Nanobody variants against the UPF0235 protein AW11_00417

The starting design is a 112-residue nanobody (VHH), modelled with its three CDR loops and part of its framework against a patch of helices and loops on the bacterial UPF0235 protein AW11_00417. All structures and effects described here are computed, and none comes from a binding measurement.

Target sequence: MADWLHESGAALTLSVHVQPAAKRSEIVGLHGDALKVRLAAPAIDGRANAALIEFFAQRLGLAKSLIELKSGHQSRRKRLTLSGVSASSLRRLLGQ

Starting design: EVQLVESGGGLVQAGGSLRLSCVASGITISSDSMAWYRQPPGNERDWVATIVGSRTYYADSVKGRFTVSRDNAKNTLYLQMNSLEPEDTATYYCWDTDYQIWGQGTLVTVSS

Here is the predicted structure of the unmutated complex.
């Protein structure tokens, strides 16, 4: 069981470590207990936060409004909550 | 073969109601995250509603008017649409998040 995913009631919480300034957004493995994501955004700011939400929405086929940044708005370490997907499906779709 | 097939679309006057169906074959959808999306003419596909387990989620534009549900015995997802508005005119698509597959769509036209 990966440490990057926590279940709390109806919501799932992802721990993510972001590397900005990538050519394309992609999951590249783990960074400690977080999912390591290279992100096609120039810096860690509001644009990076929106890009990260868009990345997971596209990767999962999940509405952006079901993905919320809970913490780490100005940090490489971020926490997202996801609704409308099961933990088992999330692990399978993200391949980690 | 795995398929999602939508039906129930048609022409309806504003204020009317329609129920859309999405019948799944080749998979069992009872525990899946299932969703409805819609694509208005000339626009991008927009999220409408999602159901997983007993939980439902709705886009703000349809809350209180639309209800997503499923019938596990018939392996069918439903969208009950009430108080329809012309802005609801779109092709409606069924989406299975677990299998990552779309249906073919069913057209809903709401006239004023």
């Amino acid at each position: 069981m990966a440490d990057w995913l926590h279940e709390s009631g109806a919501a799932l919480t992802l721990s993510v470590h972001v590397q900005p300034a990538a050519k394309r957004s992609e999951i590249v493995g783990l960074h400690g207990d977080a999912l390591k994501v290279r992100l096609a955004a120039p810096a860690i700011d509001g644009r990076a936060n929106a890009a990260l939400i868009e990345f997971f929405a596209q990767r999962l086929g999940l509405a952006k409004s079901l993905i919320e940044l809970k913490s780490g708005h100005q940090s490489r370490r971020k926490r997202l909550t996801l609704s409308g997907v099961s933990a088992s499906s999330l692990r399978r779709l993200l391949g980690q | 073969e795995v398929q999602l097939v939508e039906s129930g679309g048609g022409l309806v006057q504003a204020g009317g109601s329609l129920r859309l169906s999405c019948v799944a074959s080749g998979i069992t959808i009872s525990s899946d995250s299932m969703a409805w999306y819609r694509q208005p003419p000339g626009n991008e596909r927009d999220w409408v509603a999602t159901i997983v387990g007993s939980r439902t989620y709705y886009a703000d534009s349809v809350k209180g008017r639309f209800t997503v549900s499923r019938d596990n015995a018939k392996n069918t997802l439903y969208l009950q649409m009430n108080s329809l508005e012309p802005e609801d005119t779109a092709t409606y698509y069924c989406w299975d998040t677990d299998y990552q597959i779309w249906g073919q769509g069913t057209l809903v036209t709401v006239s004023s």

Numbering runs sequentially along each chain and follows no antibody scheme. In CDR1, Ser33 hydrogen-bonds to the backbone of target Gly84. Framework Trp47 rests on target Ala63 and Leu66. In CDR2, Thr50, Val52 and Tyr57 together cover target Leu66, Ser83 and Gly84, while Arg55 lies against target Ala10. In CDR3, Trp95 and Gln100 hydrogen-bond to the backbone of target Gly61 and Leu60 respectively, Gln100 also leans on target Leu93, and Asp98 meets target Ser89 and Arg92. Every edit is to the binder, and each variant is built on, and compared with, the best design so far.

Variant 1. Valine 52 to isoleucine is paired with threonine 97 to tryptophan. Val52 rests on target Gly84, and Thr97 only grazes target Leu60, Gly61 and Leu93. The pair is predicted to impair binding severely, leaving no reliable pose. Both side chains grow, so crowding is plausible, though neither edit can be singled out.

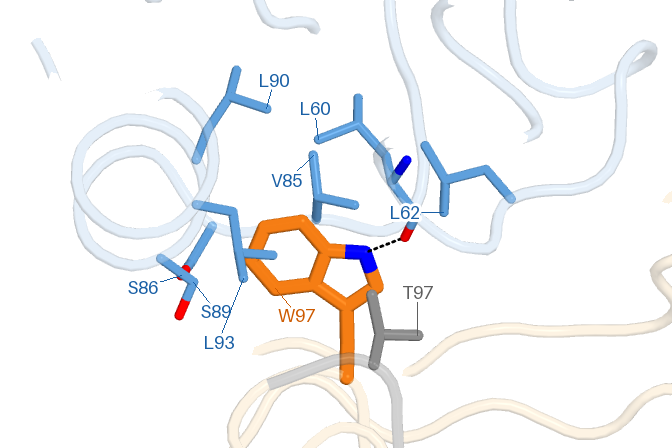
Threonine 97 to tryptophan near target Leu60, Val85, Ser89 and Leu93, with the old side chain gray, the new one orange and target residues blue. In every panel, a dashed line is a polar contact in that particular model; the text follows the consensus of the predictions, so the two can differ.

Variant 2. The edit is threonine 50 to glutamate, where the threonine lies against target Leu66 and Gly84. Binding is predicted to be greatly impaired, and the complex cannot be modelled with confidence. A longer, charged side chain probably fits poorly beside a leucine and a glycine, which offer no compensating charge.

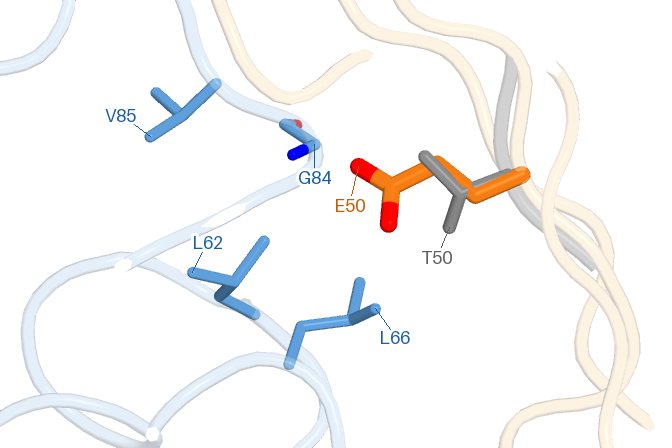
Threonine 50 to glutamate, overlaid on the earlier pose, with target Leu62, Leu66, Gly84 and Val85.

Variant 3. Next is aspartate 98 to methionine. Asp98 hydrogen-bonds to target Ser89 and holds target Arg92 through a salt bridge and a backbone hydrogen bond. Predicted binding is essentially unchanged, and Asp98 stays. Met98 lies along target Ser88, Ser89 and Arg92, so packing may make up for the lost polar contacts.

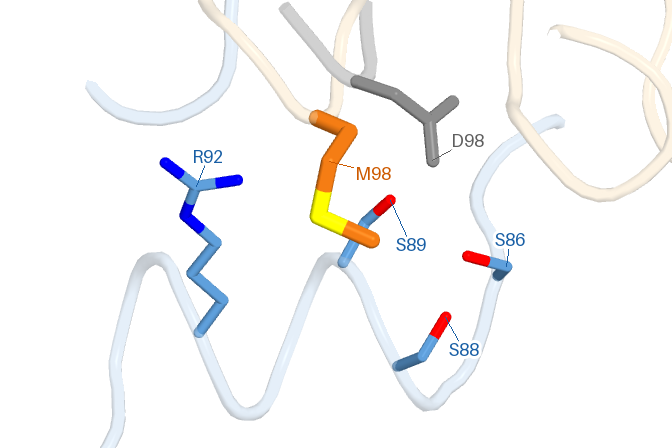
Aspartate 98 to methionine beside target Ser88, Ser89 and Arg92.

Variant 4. This variant changes tyrosine 57 to asparagine, replacing a ring that spans target Leu66, Ser83 and Gly84. The edit is predicted to impair binding heavily, and no dependable pose emerges. A short amide probably cannot cover the same surface.

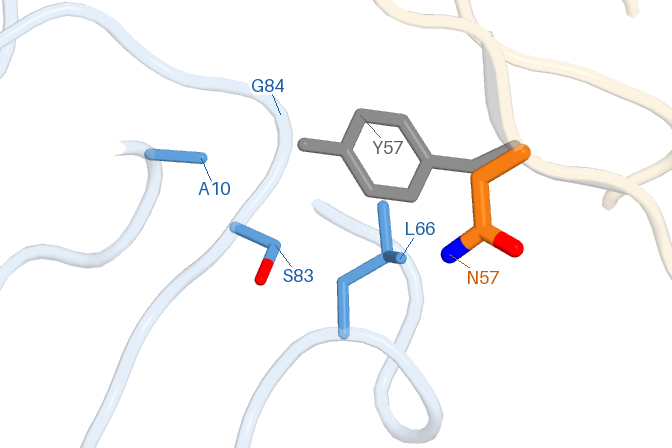
Tyrosine 57 to asparagine, overlaid on the earlier pose, with target Leu66, Ser83 and Gly84.

Variant 5. Tyrosine 57 to tryptophan comes with threonine 97 to serine. The tyrosine covers target Leu66, Ser83 and Gly84, while the threonine brushes target Leu60, Gly61 and Leu93. Together they are predicted to impair binding sharply, and the binder's placement becomes uncertain. The larger ring may not fit, but the serine could also be responsible.

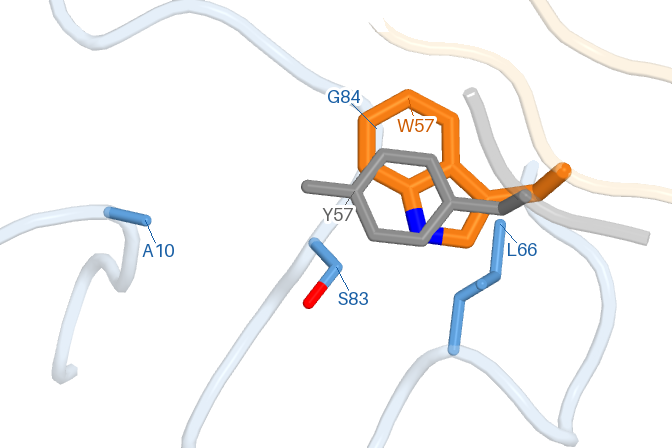
Tyrosine 57 to tryptophan near target Ala10, Leu66, Ser83 and Gly84.

Variant 6. Glycine 53 to arginine is combined with threonine 97 to serine. Gly53 has no lasting target contact, and Thr97 only a faint one. The prediction is for greatly impaired binding, without a trustworthy pose. The contacts do not explain this. Glycine may permit a CDR2 turn that arginine resists, although the serine's effect remains unseparated.

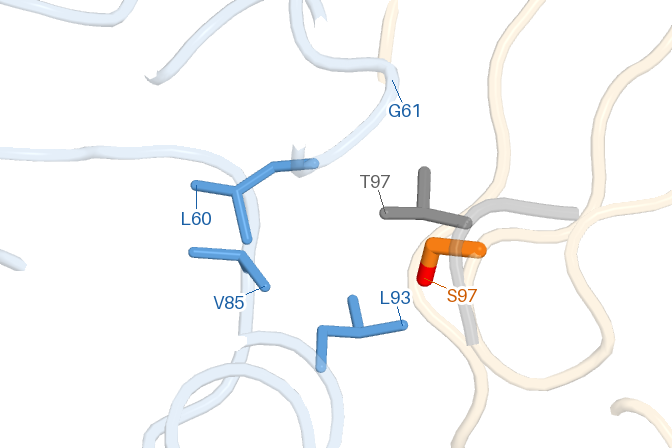
Threonine 97 to serine, overlaid on the earlier pose, with target Leu60, Gly61, Val85 and Leu93.

Variant 7. The edit is tryptophan 95 to leucine. Trp95 sits against target Gly61 and hydrogen-bonds to its backbone. Leucine is predicted to impair binding severely, with no convincing arrangement of the complex. Glycine leaves its backbone exposed, which suits a flat ring bearing an NH donor, and leucine probably fails because it has neither feature.

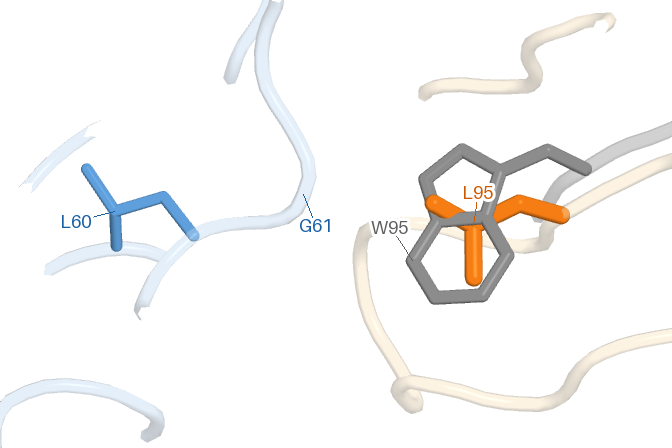
Tryptophan 95 to leucine beside target Leu60 and Gly61.

Variant 8. Here tyrosine 57 to proline replaces the side chain lying across target Leu66, Ser83 and Gly84. Binding is predicted to be badly impaired, and the pose is unresolved. Proline removes the aromatic surface and a backbone NH, so it may disturb both the contact and the binder's own strand.

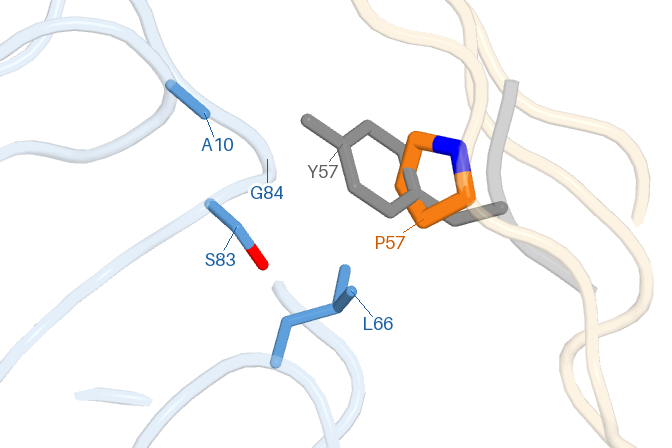
Tyrosine 57 to proline near target Leu66, Ser83 and Gly84.

Variant 9. The edit is threonine 97 to glutamine, at the position that skims target Leu60, Gly61 and Leu93. It is predicted to improve binding, and this becomes the best design so far. Gln97 hydrogen-bonds to the backbone of target Leu60 and to target Ser89, and rests against target Val85. The binder's Asp98 gives up its own bond to Ser89. Glutamine seems long enough to link both sides of a site that threonine scarcely reaches.

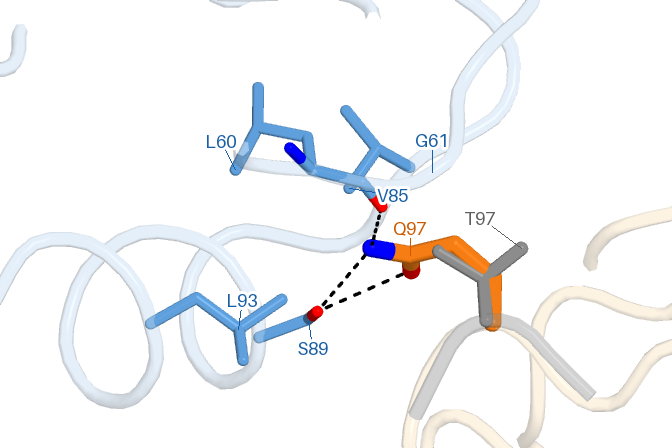
Threonine 97 to glutamine among target Leu60, Val85, Ser89 and Leu93.

Variant 10. With Gln97 carried forward, serine 33 to alanine joins tyrosine 57 to threonine. Ser33 bonds to the backbone of target Gly84, and Tyr57 covers that residue along with target Leu66 and Ser83. The combination is predicted to impair binding greatly and yields no reliable pose. Losing the hydroxyl, the ring or both could account for it.

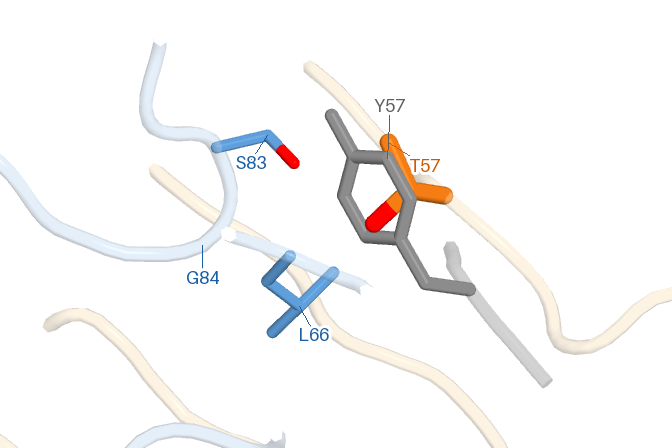
Tyrosine 57 to threonine beside target Leu66, Ser83 and Gly84.

Variant 11. Glutamine 97 to asparagine shortens the side chain that touches target Leu60, Val85 and Ser89. This is predicted to impair binding by a wide margin. Asn97 keeps the backbone bond to Leu60 but reaches neither Val85 nor Ser89. In the binder, Asp98 regains its bond to target Ser89, while Trp95 stops packing against target Gly61. With the amide unchanged, length appears to be what matters.

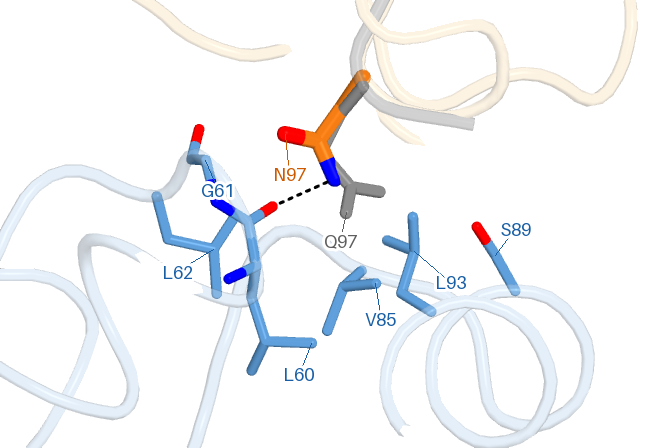
Glutamine 97 to asparagine among target Leu60, Gly61, Val85 and Ser89.

Variant 12. Serine 33 to asparagine is made alongside tryptophan 95 to threonine. The old residues hydrogen-bond to the backbone of target Gly84 and Gly61 respectively, and the tryptophan also lies on Gly61. Severely impaired binding is predicted, with no settled pose. Loss of the ring could suffice, given variant 7, but the asparagine's share is unknown.

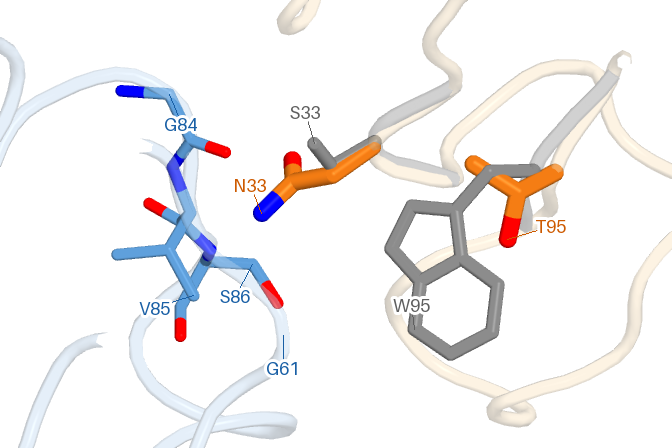
Serine 33 to asparagine and tryptophan 95 to threonine, overlaid on the earlier pose, with target Gly61, Gly84 and Val85.

Variant 13. The edits are tyrosine 57 to isoleucine and tyrosine 99 to arginine. Tyr57 covers target Leu66, Ser83 and Gly84, whereas Tyr99 has no persistent contact. They are predicted to impair binding strongly. Ile57 just brushes Ser83 and Gly84, and Arg99 finds no steady partner. The binder's Gln97 gains contact with target Leu62 but loses its bond to target Ser89. A branched side chain seems a poor substitute for the ring, though the arginine may contribute.

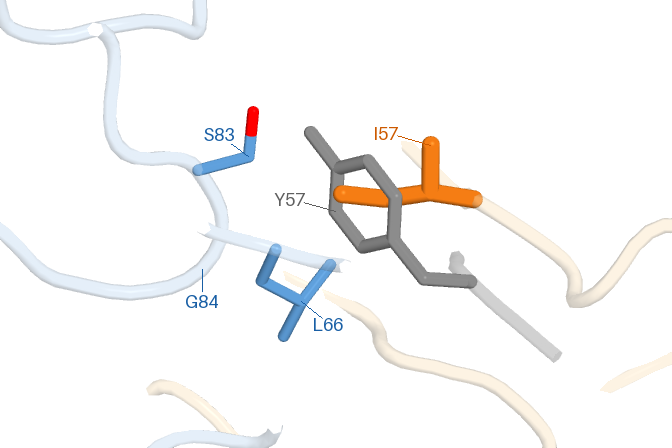
Tyrosine 57 to isoleucine near target Leu66, Ser83 and Gly84.

Variant 14. Tyrosine 57 to aspartate puts an acid where the ring meets target Leu66, Ser83 and Gly84. Binding is predicted to be heavily impaired, and the binder has no well-defined placement. Since neutral asparagine fares similarly, the missing ring may explain this without any effect of charge.

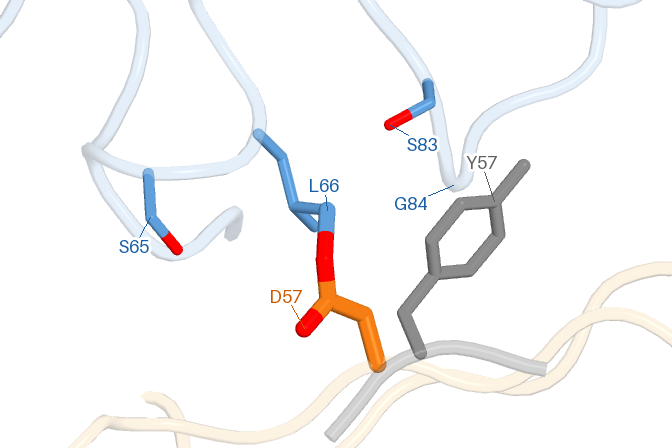
Tyrosine 57 to aspartate near target Ser65, Leu66, Ser83 and Gly84.

Variant 15. The edit is valine 52 to glutamine, where the valine rests on target Gly84. No appreciable change in binding is predicted, so Val52 stays. Gln52 keeps that contact and hydrogen-bonds to the backbone of target Gly84 and Val85. The binder's Thr50 picks up target Leu66, while Tyr57 loses its packing on Gly84. The new bonds may only repay that loss and the cost of drawing an amide out of water.

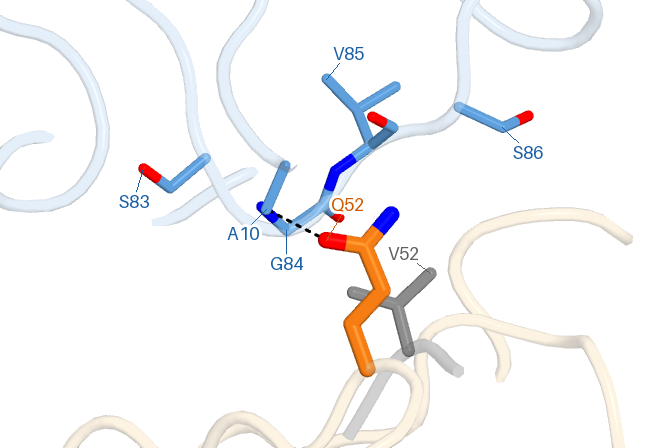
Valine 52 to glutamine beside target Ser83, Gly84, Val85 and Ser86.

Variant 16. Tyrosine 57 to glutamine accompanies tyrosine 99 to arginine. The first tyrosine spans target Leu66, Ser83 and Gly84, and the second makes no regular contact. The variant is predicted to impair binding greatly. Gln57 only skims those residues and Arg99 remains unengaged, although the binder's Tyr37 gains a bond to the backbone of target Ala63. Thinner coverage at position 57 is a likely cause, but the arginine is not tested alone.

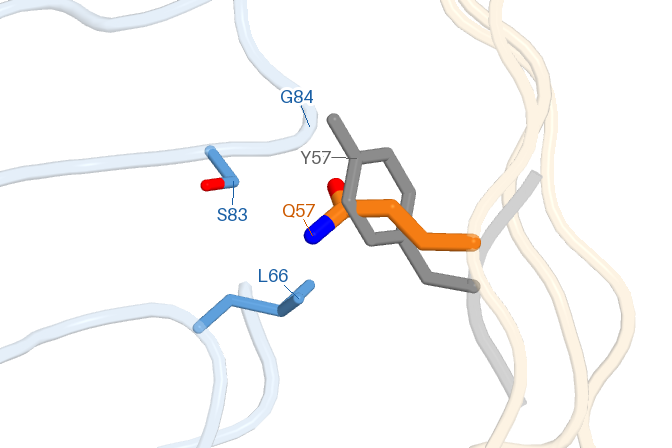
Tyrosine 57 to glutamine near target Leu66, Ser83 and Gly84.

Variant 17. Threonine 50 to serine is paired with tryptophan 95 to glutamine. Thr50 at this stage rests on target Gly84, and Trp95 both covers and bonds to target Gly61. Predicted binding is severely impaired. Ser50 makes only glancing contact, and Gln95 keeps the backbone bond without the packing. The binder's Tyr37 gains a bond to target Ala63, and Val52 reaches target Val85 and Ser86. However, Ser33, Tyr57 and Gln100 lose their hold on target Gly84, Leu66 and Leu93 respectively. The smaller side chains may jointly let the binder shift.

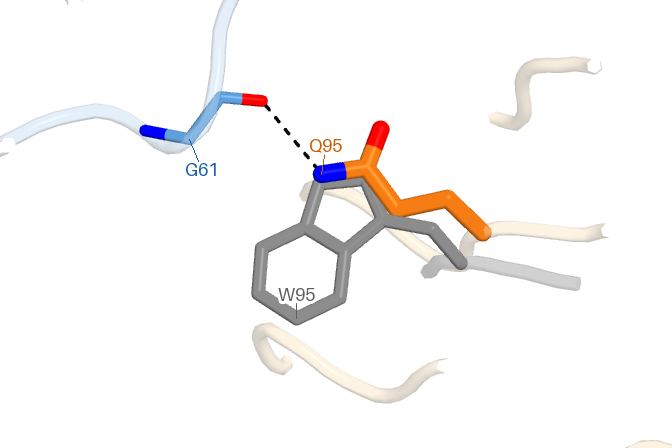
Tryptophan 95 to glutamine beside target Gly61.

Variant 18. The edit is serine 33 to leucine, replacing the residue that bonds to the backbone of target Gly84. It is predicted to impair binding drastically, and no credible pose is found. Leucine's side chain cannot hydrogen-bond and may be too bulky so close to the target's loop.

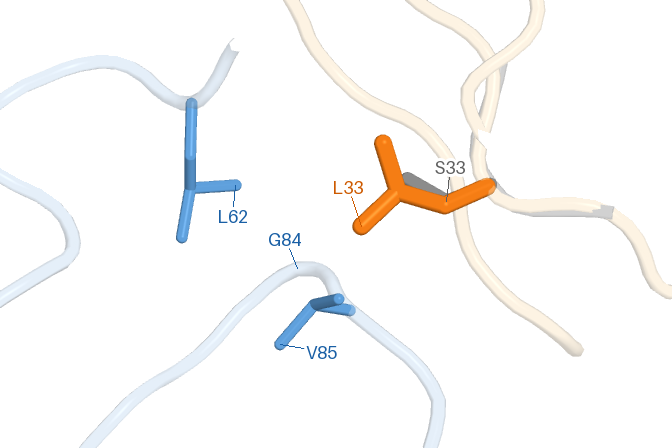
Serine 33 to leucine, overlaid on the earlier pose, with target Leu62, Gly84 and Val85.

Variant 19. Aspartate 32 to asparagine comes with valine 52 to leucine. Asp32 has no sustained target contact, and Val52 rests on target Gly84. The pair is predicted to improve binding, and both edits are kept. Leu52 covers target Val85 as well as Gly84, the binder's Thr50 gains contact with target Leu66, and Asn32 stays unengaged. Leucine's longer nonpolar reach is a plausible reason, but removing the charge at position 32 could also help.

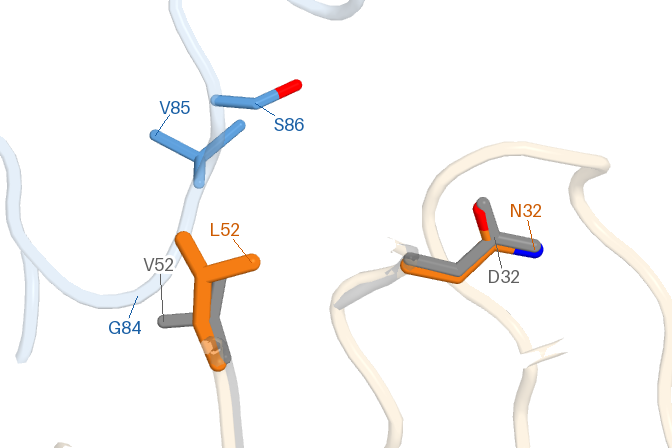
Valine 52 to leucine and aspartate 32 to asparagine, with target Gly84, Val85 and Ser86.

The best design overall is variant 19, which carries Asn32, Leu52 and Gln97. Its interface is modelled with confidence, and it is predicted to bind far better than the starting design.

Final design: EVQLVESGGGLVQAGGSLRLSCVASGITISSNSMAWYRQPPGNERDWVATILGSRTYYADSVKGRFTVSRDNAKNTLYLQMNSLEPEDTATYYCWDQDYQIWGQGTLVTVSS

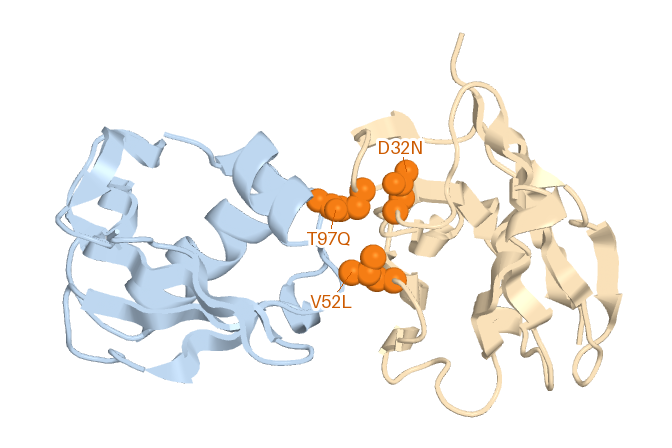
The final complex, with the target pale blue, the binder pale orange and the side chains that differ from the start as orange spheres.

Against this target, the predictions favor a binder that covers the exposed backbone around target Gly61 and Gly84 and supplies well-placed, uncharged hydrogen-bonding groups. Binder Trp95 offers both a flat ring and a donor to Gly61, while Ser33 offers a small hydroxyl to Gly84. Tyr57 spans target Leu66, Ser83 and Gly84, and every variant replacing it is predicted to bind far worse. At position 97 the predictions favor glutamine, which links target Leu60 and Ser89, over threonine or asparagine.

Position 52 accepts glutamine, and leucine there is favored in combination with Asn32. Position 98 accepts either aspartate or methionine in the starting design, so the salt bridge to target Arg92 appears replaceable. Binder Trp47, Arg55 and Gln100 also contact the target, but their preferences are untested. The predictions argue against glutamate in place of Thr50, leucine at 33 or 95, a shorter amide at 97, and giving up the ring at 57.